# A nanobody against an ASCH domain-containing protein

The starting design is a nanobody modelled with its three CDR loops and part of its framework against a helical stretch and a neighbouring strand of its target, an ASCH domain-containing protein. All structures and binding effects described here are computed, not measured.

Target sequence: MISTEEYKRTDAQPELYTLLSTGRVLHLTLKRKWFEMIAKGIKTEEYREIKPYWTKRFKNFLVEQPFDYIIFKNGYAKNCPEMKVELLGIEFGESKVEWSGEKQKCYVLKLGKILYCNALM

Starting binder: EVKLVESGGGLVQPGGSLRLSCAASGSLSSLEMVGWYRQTPGKQRDLVADIVGEDLIDYGDSVKGRFTISRDNTKNTVYLQMNSLKPEDTAVYYCYGLLKRGRLYWGQGTQVTVSS

A model of the two together, with the target as the first chain:
């Protein structure tokens, strides 16, 4: 697997913002711990409960029109850290305790390359 | 590989009923989501009804209370019972199935026409 360090070294380009604006984007918020683990390439999945709210949001991806990317934010402040990550797919599975704090059946968002990150790691 | 084949469409008068069937050519239990969308010409497909996992059922707002989705894993078939049909229910009805790994399958569609 390509490491987060390799990705950061090769892909720090301002023009990526223009290119990335052409795809459908899923916007999600993460606590700092999980945000940093994804940014470092340690955590390669994100999880959401199988509940009506997430089922409706992900049904659009799974059945109607896929998201190409996720923008993760650490917090809700206007200038909070954010990163743009490939969304490789959404699967049904179980969360990993080391990446979510619990083990449960959930939607598993499979993460790919980090295309942009405005947090210094 | 999964193939989905719809049947049971046709012409029916307003207020009537139809029952659609969707036969799966693989194990229906391997599909994490199964259900029905419909499409009228020139419009996007709209959710009619689906089942997520074993028993999480969702219905489109316009069909809730009139349509019932069910599945029979021993017959590898998903059913859509459509009651109190209205002209606005006229559409091509598509069965769909989604594997655990996110692989999506669609049937070929069956026409339902509600007209006097």
């Amino acid at each position: 697997m390509i490491s987060t360090e390799e990705y950061k070294r090769t892909d720090a380009q301002p023009e990526l913002y223009t290119l990335l604006s052409t795809g459908r984007v899923l916007h999600l918020t993460l606590k700092r711990k999980w945000f940093e683990m994804i940014a470092k390439g340690i955590k390669t999945e994100e999880y959401r409960e199988i509940k009506p709210y997430w089922t409706k949001r992900f049904k659009n991806f799974l059945v109607e029109q896929p998201f190409d990317y996720i923008i993760f934010k650490n917090g809700y402040a206007k200038n909070c850290p954010e990163m743009k990550v490939e969304l490789l797919g959404i699967e049904f599975g179980e969360s990993k305790v080391e990446w979510s704090g619990e083990k449960q059946k959930c939607y598993v968002l499979k993460l790919g390359k980090i295309l942009y990150c405005n947090a210094l790691m | 590989e999964v193939k989905l084949v719809e049947s049971g469409g046709g012409l029916v008068q307003p207020g009537g009923s139809l029952r659609l069937s969707c036969a799966a050519s693989g194990s229906l239990s391997s599909l994490e989501m199964v259900g029905w969308y419909r499409q009228t010409p020139g419009k996007q497909r709209d959710l009619v009804a689906d089942i997520v996992g074993e028993d999480l059922i969702d219905y489109g707002d316009s069909v809730k209370g009139r349509f019932t989705i069910s599945r029979d894993n021993t017959k590898n078939t998903v059913y859509l019972q459509m009651n109190s049909l209205k002209p606005e229910d006229t559409a091509v009805y598509y069965c769909y199935g989604l594997l655990k790994r996110g692989r999506l399958y669609w049937g070929q569609g069956t026409q339902v026409t509600v007209s006097s």

Residues are numbered sequentially along each chain, not by an antibody scheme. Binder Tyr37, Tyr96, Leu104 and Trp106 gather around target Val63, while binder Asp50 and Asp58 form salt bridges with target Lys59. At the strand, binder Lys100 makes a backbone hydrogen bond with target Phe92, and binder Arg101 pairs with target Glu91.

Each step edits the parent sequence, the best design so far. Its edits are carried forward only if predicted binding improves.

## The charged contacts

Step 1 makes D50N and D58N, neutralising both aspartates that pair with target Lys59. The edits presumably make the binder inferior to the parent sequence. No reliable pose emerges. Asparagine keeps roughly the shape of aspartate, so the lysine probably needs at least one negative partner.

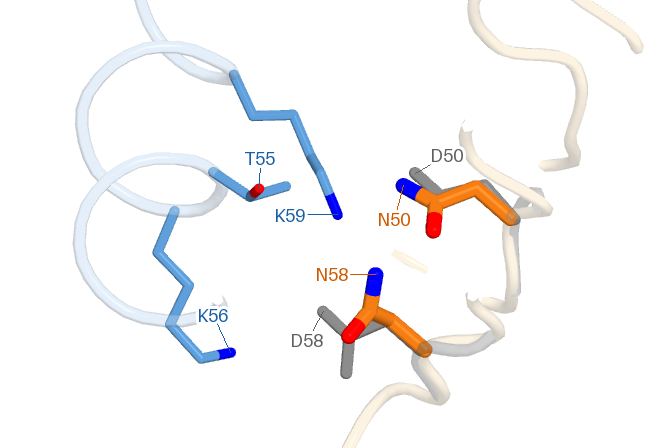
D50N and D58N near target Thr55, Lys56 and Lys59, with old side chains gray, new ones orange and target residues blue. Throughout, dashed lines are the polar contacts of just the one model drawn; the text goes by what most predictions agree on, which may be fewer bonds.

Step 2 combines E54D, at a position without steady target contact, with R101K, at the salt bridge to target Glu91. Predicted binding improves, and the variant becomes the parent sequence. The pose shifts, and binder Lys101 both pairs with and rests against the glutamate. That fit may explain the gain, although E54D could contribute.

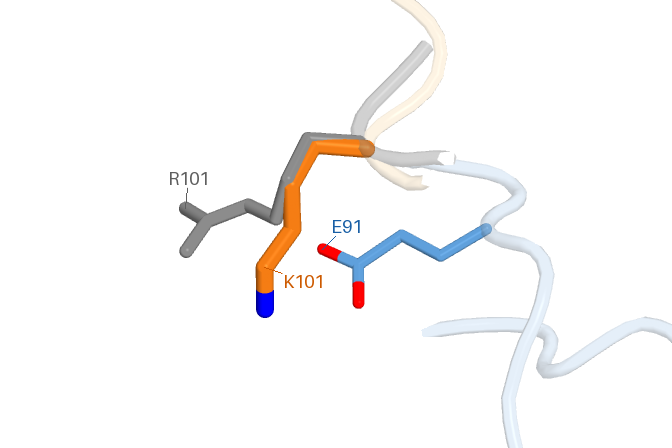
R101K beside target Glu91.

## The CDR2 and CDR3 side chains

Step 3 makes L98F and Y105G. The leucine lies against target Leu62, while the tyrosine has no lasting contact. With these edits, the complex is expected to be less stable. Its geometry is uncertain, but phenylalanine may crowd the site, or glycine may loosen CDR3.

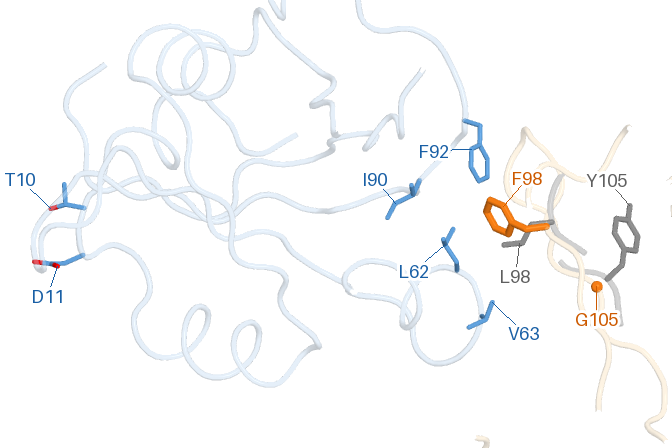
L98F and Y105G, with target Asp11, Leu62, Val63 and Phe92.

Step 4 makes L56T and Y96V. The leucine covers target Ile50, Lys51 and Pro52, and the tyrosine meets target Val63. The variant shows far poorer predicted binding and cannot be placed with confidence. Both replacements are shorter and plausibly leave nonpolar surface uncovered.

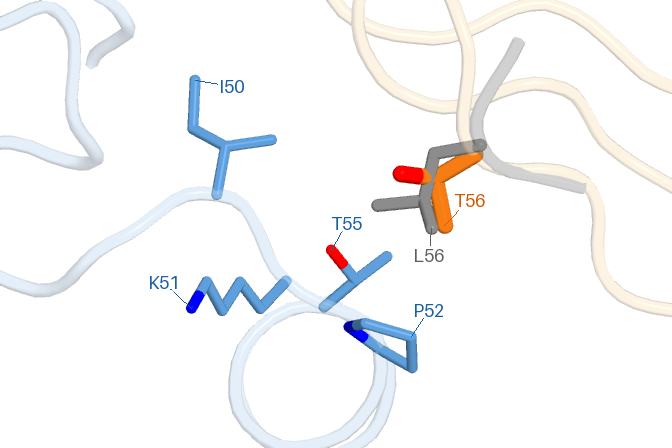
L56T near target Ile50, Lys51, Pro52 and Thr55.

Step 5 changes the same leucine through L56F, while R103P replaces an arginine paired with target Asp11. The edits presumably leave the binder far inferior to the parent sequence. No dependable pose shows why, though the ring may fit badly, and proline both removes a charge and constrains the backbone.

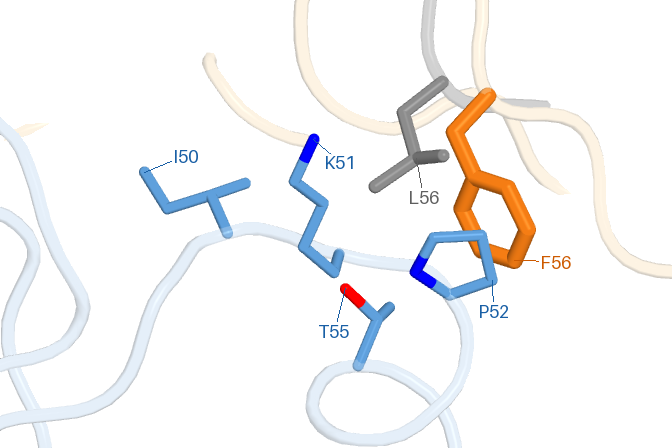
L56F near target Ile50, Lys51, Pro52 and Thr55.

Step 6 pairs K101S, at the lysine facing target Glu91, with Y105K, at the tyrosine lacking a steady partner. Computed binding deteriorates sharply, and the pose is unresolved. Serine cannot form a salt bridge, and a lysine elsewhere in the loop apparently does not compensate.

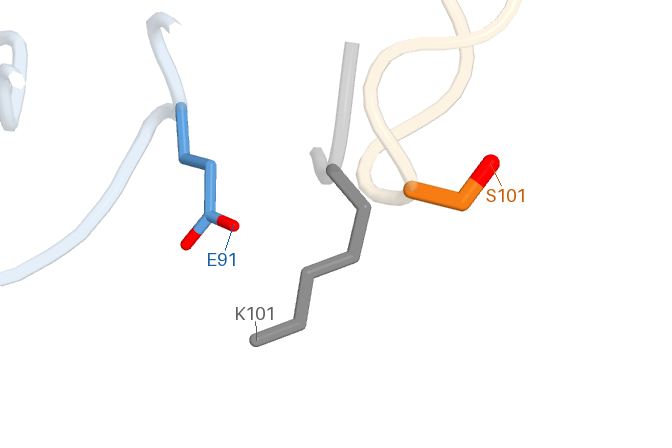
K101S beside target Glu91.

Step 7 makes L56N and R103G, replacing the leucine on target Ile50 to Pro52 and the arginine paired with target Asp11. The resulting complex is expected to be less stable. In a different pose, binder Asn56 meets target Lys56, and binder Gly103 grazes target Phe92. Losing either the nonpolar contact or the salt bridge could account for this.

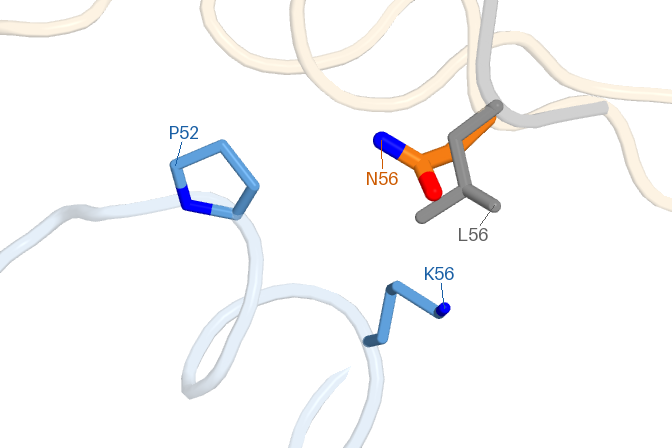
L56N near target Pro52 and Lys56.

## Around target Thr55, Leu62 and Phe92

Step 8 makes E32R and L98V, where the glutamate rests on target Phe92 and the leucine on target Leu62. The variant shows better predicted binding and becomes the parent sequence. Binder Arg32 keeps the phenylalanine contact, while Val98 only brushes target Leu62, Val63 and Phe92. Binder Met33 trades target Lys59 for Leu62, binder Val52 gains target Thr55, and binder Asp58 loses a salt bridge to target Lys56. The smaller valine may let its neighbours settle closer, but neither edit is tested alone.

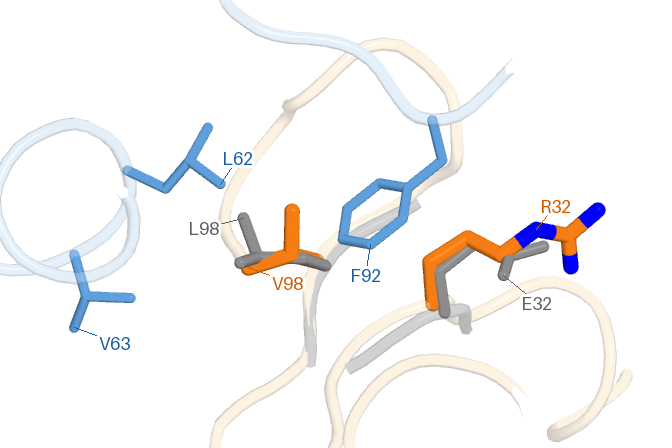
E32R and L98V, with target Leu62, Val63 and Phe92.

Step 9 makes L56P and Y96E. The leucine now touches target Thr55 as well as Ile50 to Pro52, and the tyrosine still meets target Val63. The edits presumably make a far weaker binder, and no trustworthy pose results. Proline may distort CDR2, and glutamate would put a charge against a nonpolar side chain.

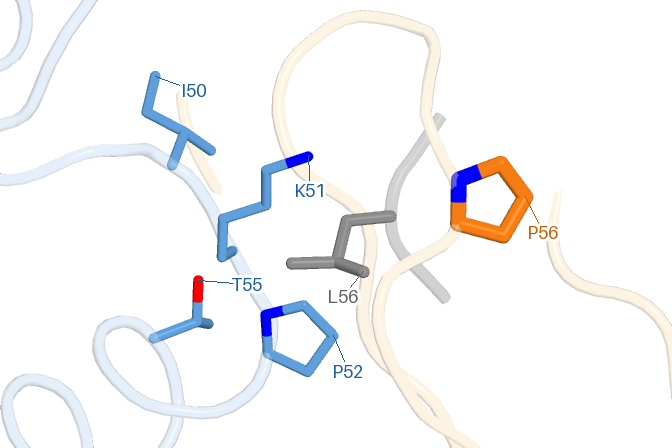
L56P near target Ile50, Lys51, Pro52 and Thr55.

Step 10 makes V52P and L99N. The valine lies on target Thr55, and the leucine skims target Phe92. Modelled binding improves, and both edits enter the parent sequence. Binder Pro52 contacts target Thr55 and Lys59, while binder Asn99 stays marginal. Target Lys59 loses its bridge to binder Asp58 but gains packing from Met33 and a hydrogen bond from Tyr37. Binder Leu56 trades target Lys51 for Lys56, and binder Lys100 keeps only its backbone bond to target Phe92. Proline may shape CDR2 to suit the helix, although L99N could share the credit.

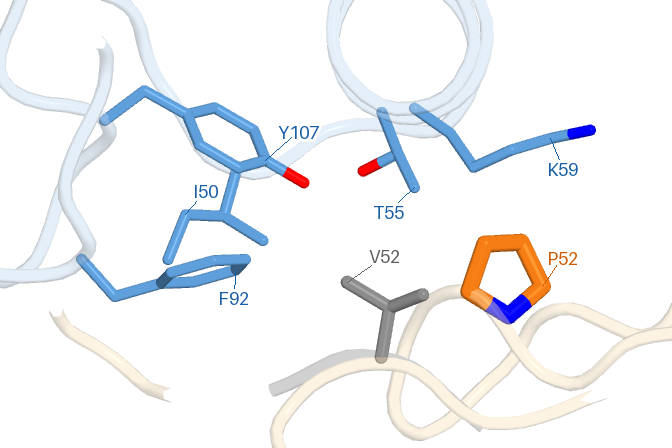
V52P among target Ile50, Thr55, Lys59, Phe92 and Tyr107.

Step 11 applies P52Y to that proline, with G102A at a glycine lightly touching target Leu62 and Ile90. The complex is expected to be much less stable. The pose is uncertain, but both edits add bulk where there may be little room.

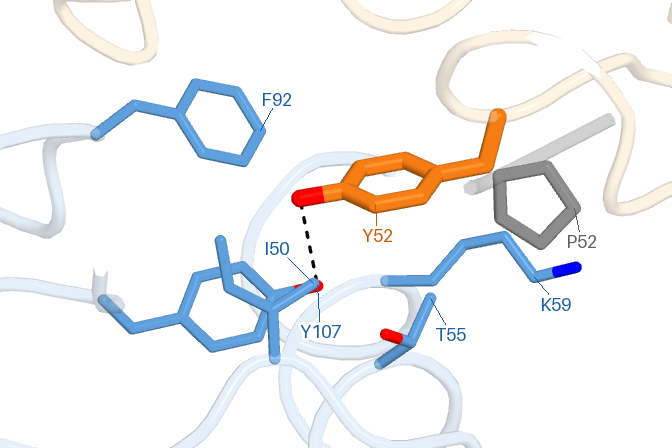
P52Y among target Ile50, Thr55, Lys59, Phe92 and Tyr107.

## CDR3 between helix and strand

Step 12 makes V98A and K101T, shortening the valine now resting on target Leu62 and the lysine paired with target Glu91. The variant shows poorer predicted binding. Binder Ala98 scarcely reaches the leucine, and Thr101 touches the glutamate without a salt bridge. These losses seem to outweigh added packing by binder Asp50 on target Lys59 and binder Lys100 on target Phe92.

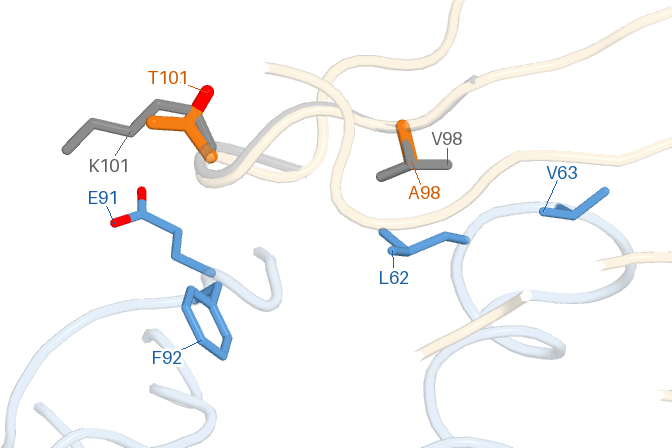
V98A and K101T, with target Leu62, Val63, Glu91 and Phe92.

Step 13 combines Y96R, at the tyrosine on target Val63, with G102A, at the glycine near target Leu62 and Ile90. The binder is presumably far inferior to the parent sequence, and it finds no clear pose. Arginine may suit the nonpolar patch poorly, or alanine may hinder a turn that glycine allows.

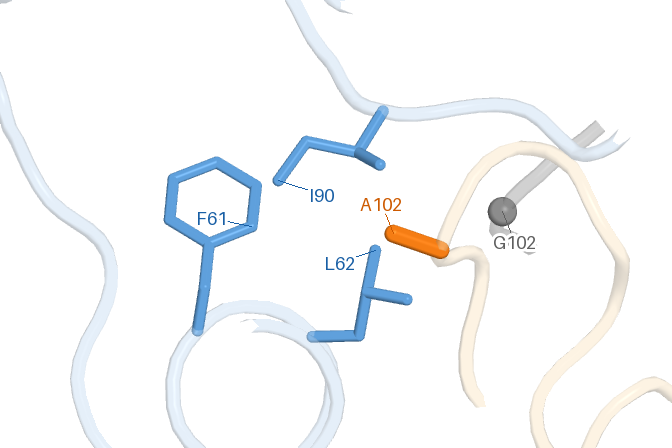
G102A near target Phe61, Leu62 and Ile90.

Step 14 makes K100R and K101R, at the lysines that engage target Phe92 and Glu91. Predicted binding remains comparable, so the parent sequence stays. Binder Arg100 keeps the backbone hydrogen bond, which should depend little on the side chain. Binder Arg101 only grazes target Ile90 and Glu91, and the contacts do not explain why losing its salt bridge costs so little.

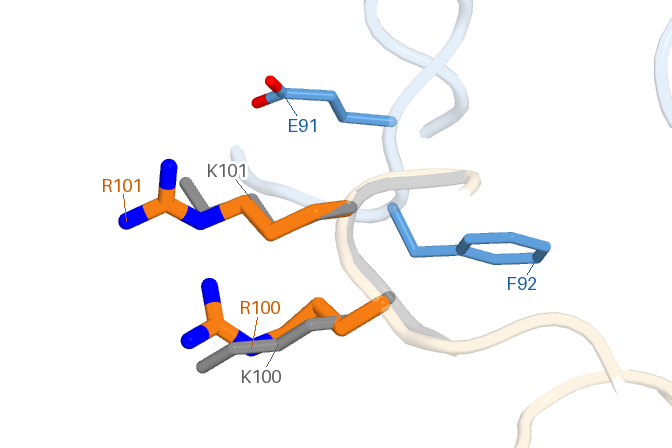
K100R and K101R beside target Glu91 and Phe92.

## CDR2 along the helix

Step 15 makes L56K and D58V. The leucine lies across target Pro52, Thr55 and Lys56, and the aspartate pairs with that lysine. The complex is expected to be far less stable. No pose is reliable, but adding a positive charge and removing a negative one may repel this lysine-rich surface.

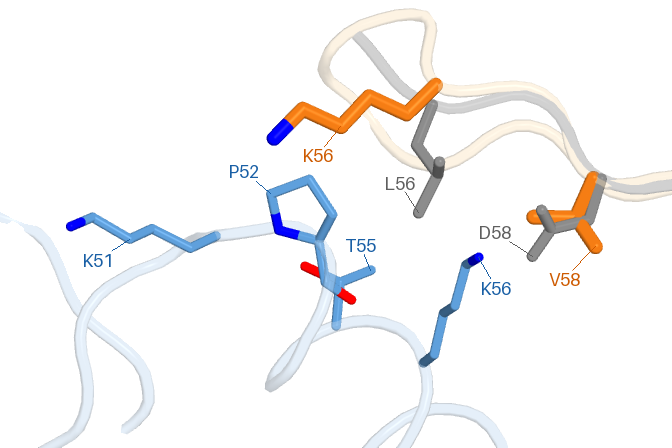
L56K and D58V near target Lys51, Pro52, Thr55 and Lys56.

Step 16 makes P52V and D58F, replacing the proline on target Thr55 and Lys59 and the aspartate paired with target Lys56. The variant shows essentially unchanged predicted binding and is not kept. Binder Phe58 spreads over target Pro52, Thr55 and Lys56, while binder Leu56 moves from target Thr55 to Ile50 and Lys51. Binder Val52 retains target Thr55 but, like binder Met33 and Tyr37, loses target Lys59. The aromatic packing may offset the losses.

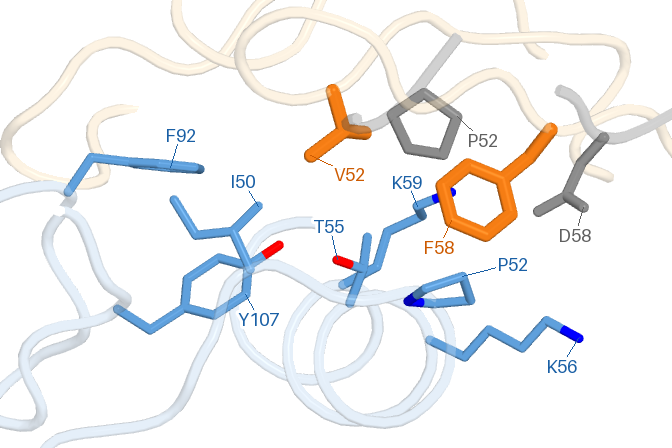
P52V and D58F, with target Pro52, Thr55, Lys56 and Lys59.

Step 17 changes the same proline through P52A, with K101R opposite target Glu91. The edits presumably make the binder much inferior to the parent sequence. Binder Arg101 keeps the salt bridge, but Ala52 hardly reaches target Thr55. Binder Leu56 shifts as in step 16, and target Lys59 loses binder Met33 and Tyr37 while regaining Asp58. Since K101R is tolerated in step 14, lost packing at the alanine is the likelier cause.

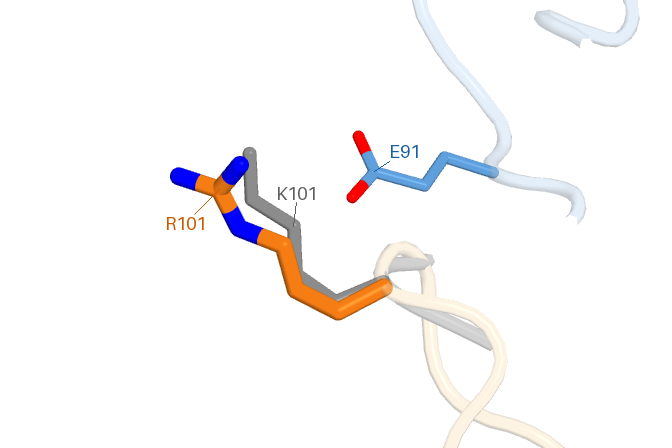
K101R beside target Glu91.

Step 18 makes D50S and K101T, removing the charges that pair with target Lys59 and Glu91. Computed binding deteriorates greatly, leaving no convincing pose. The drop exceeds that of step 12, which also includes K101T, suggesting that binder Asp50 matters in its own right.

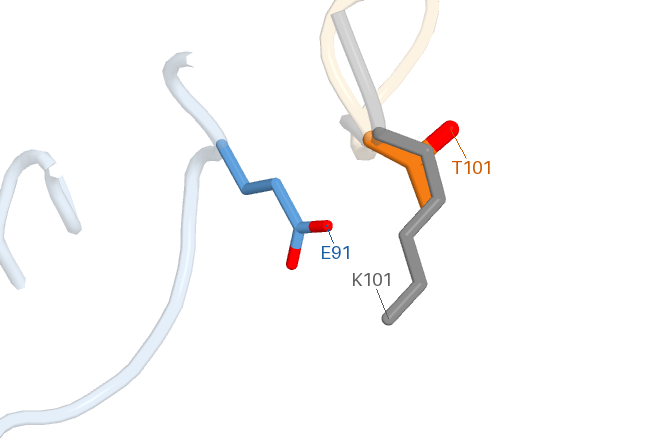
K101T beside target Glu91.

Step 19 makes P52S and L104D, at the proline on target Thr55 and Lys59 and the leucine on target Val63. The complex is expected to be much less stable, and its arrangement is unresolved. Serine probably offers too little packing surface, and aspartate would be costly to bury against valine.

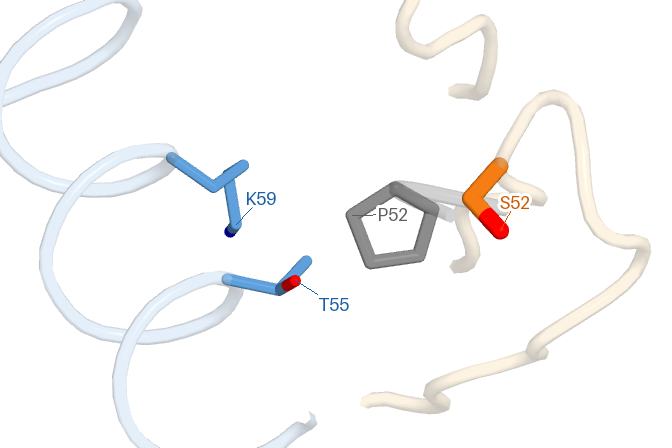
P52S near target Thr55 and Lys59.

## The whole interface

The best design is that of step 10, carrying E32R, V52P, E54D, L98V, L99N and R101K. Its interface is modelled with confidence, and its predicted binding is far better than the starting design's.

Final binder: EVKLVESGGGLVQPGGSLRLSCAASGSLSSLRMVGWYRQTPGKQRDLVADIPGDDLIDYGDSVKGRFTISRDNTKNTVYLQMNSLKPEDTAVYYCYGVNKKGRLYWGQGTQVTVSS

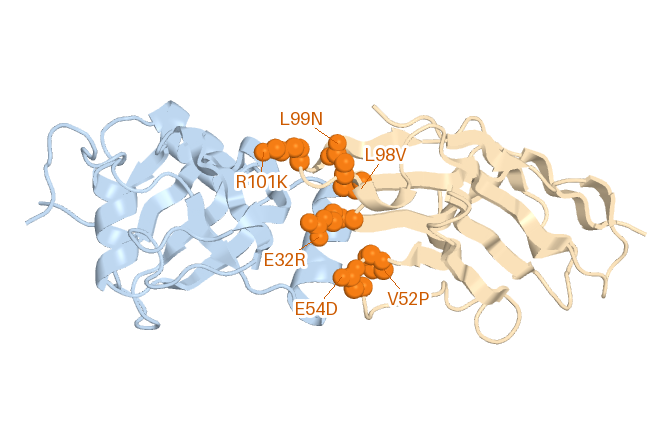
The final complex, with the target pale blue, the binder pale orange and side chains that differ from the start as orange spheres.

The predictions favor a binder that surrounds target Val63 with aromatic and nonpolar side chains, here Tyr37, Tyr96, Leu104 and Trp106. Along the helix, they favor binder Asp50 opposite target Lys59, leucine at binder position 56, and compact proline or valine at 52. Binder position 58 appears able to meet target Lys56 with either an acid or an aromatic ring. In CDR3, they favor valine at 98 against target Leu62, a backbone hydrogen bond from 100 to target Phe92, lysine at 101 for target Glu91, and probably glycine at 102.

Because the edits come in pairs, each preference is an inference. With that caution, the predictions argue against charges facing target Val63, neutral residues at binder positions 50 and 101, replacement of binder Leu56, and either very small or aromatic side chains at binder positions 52 and 98.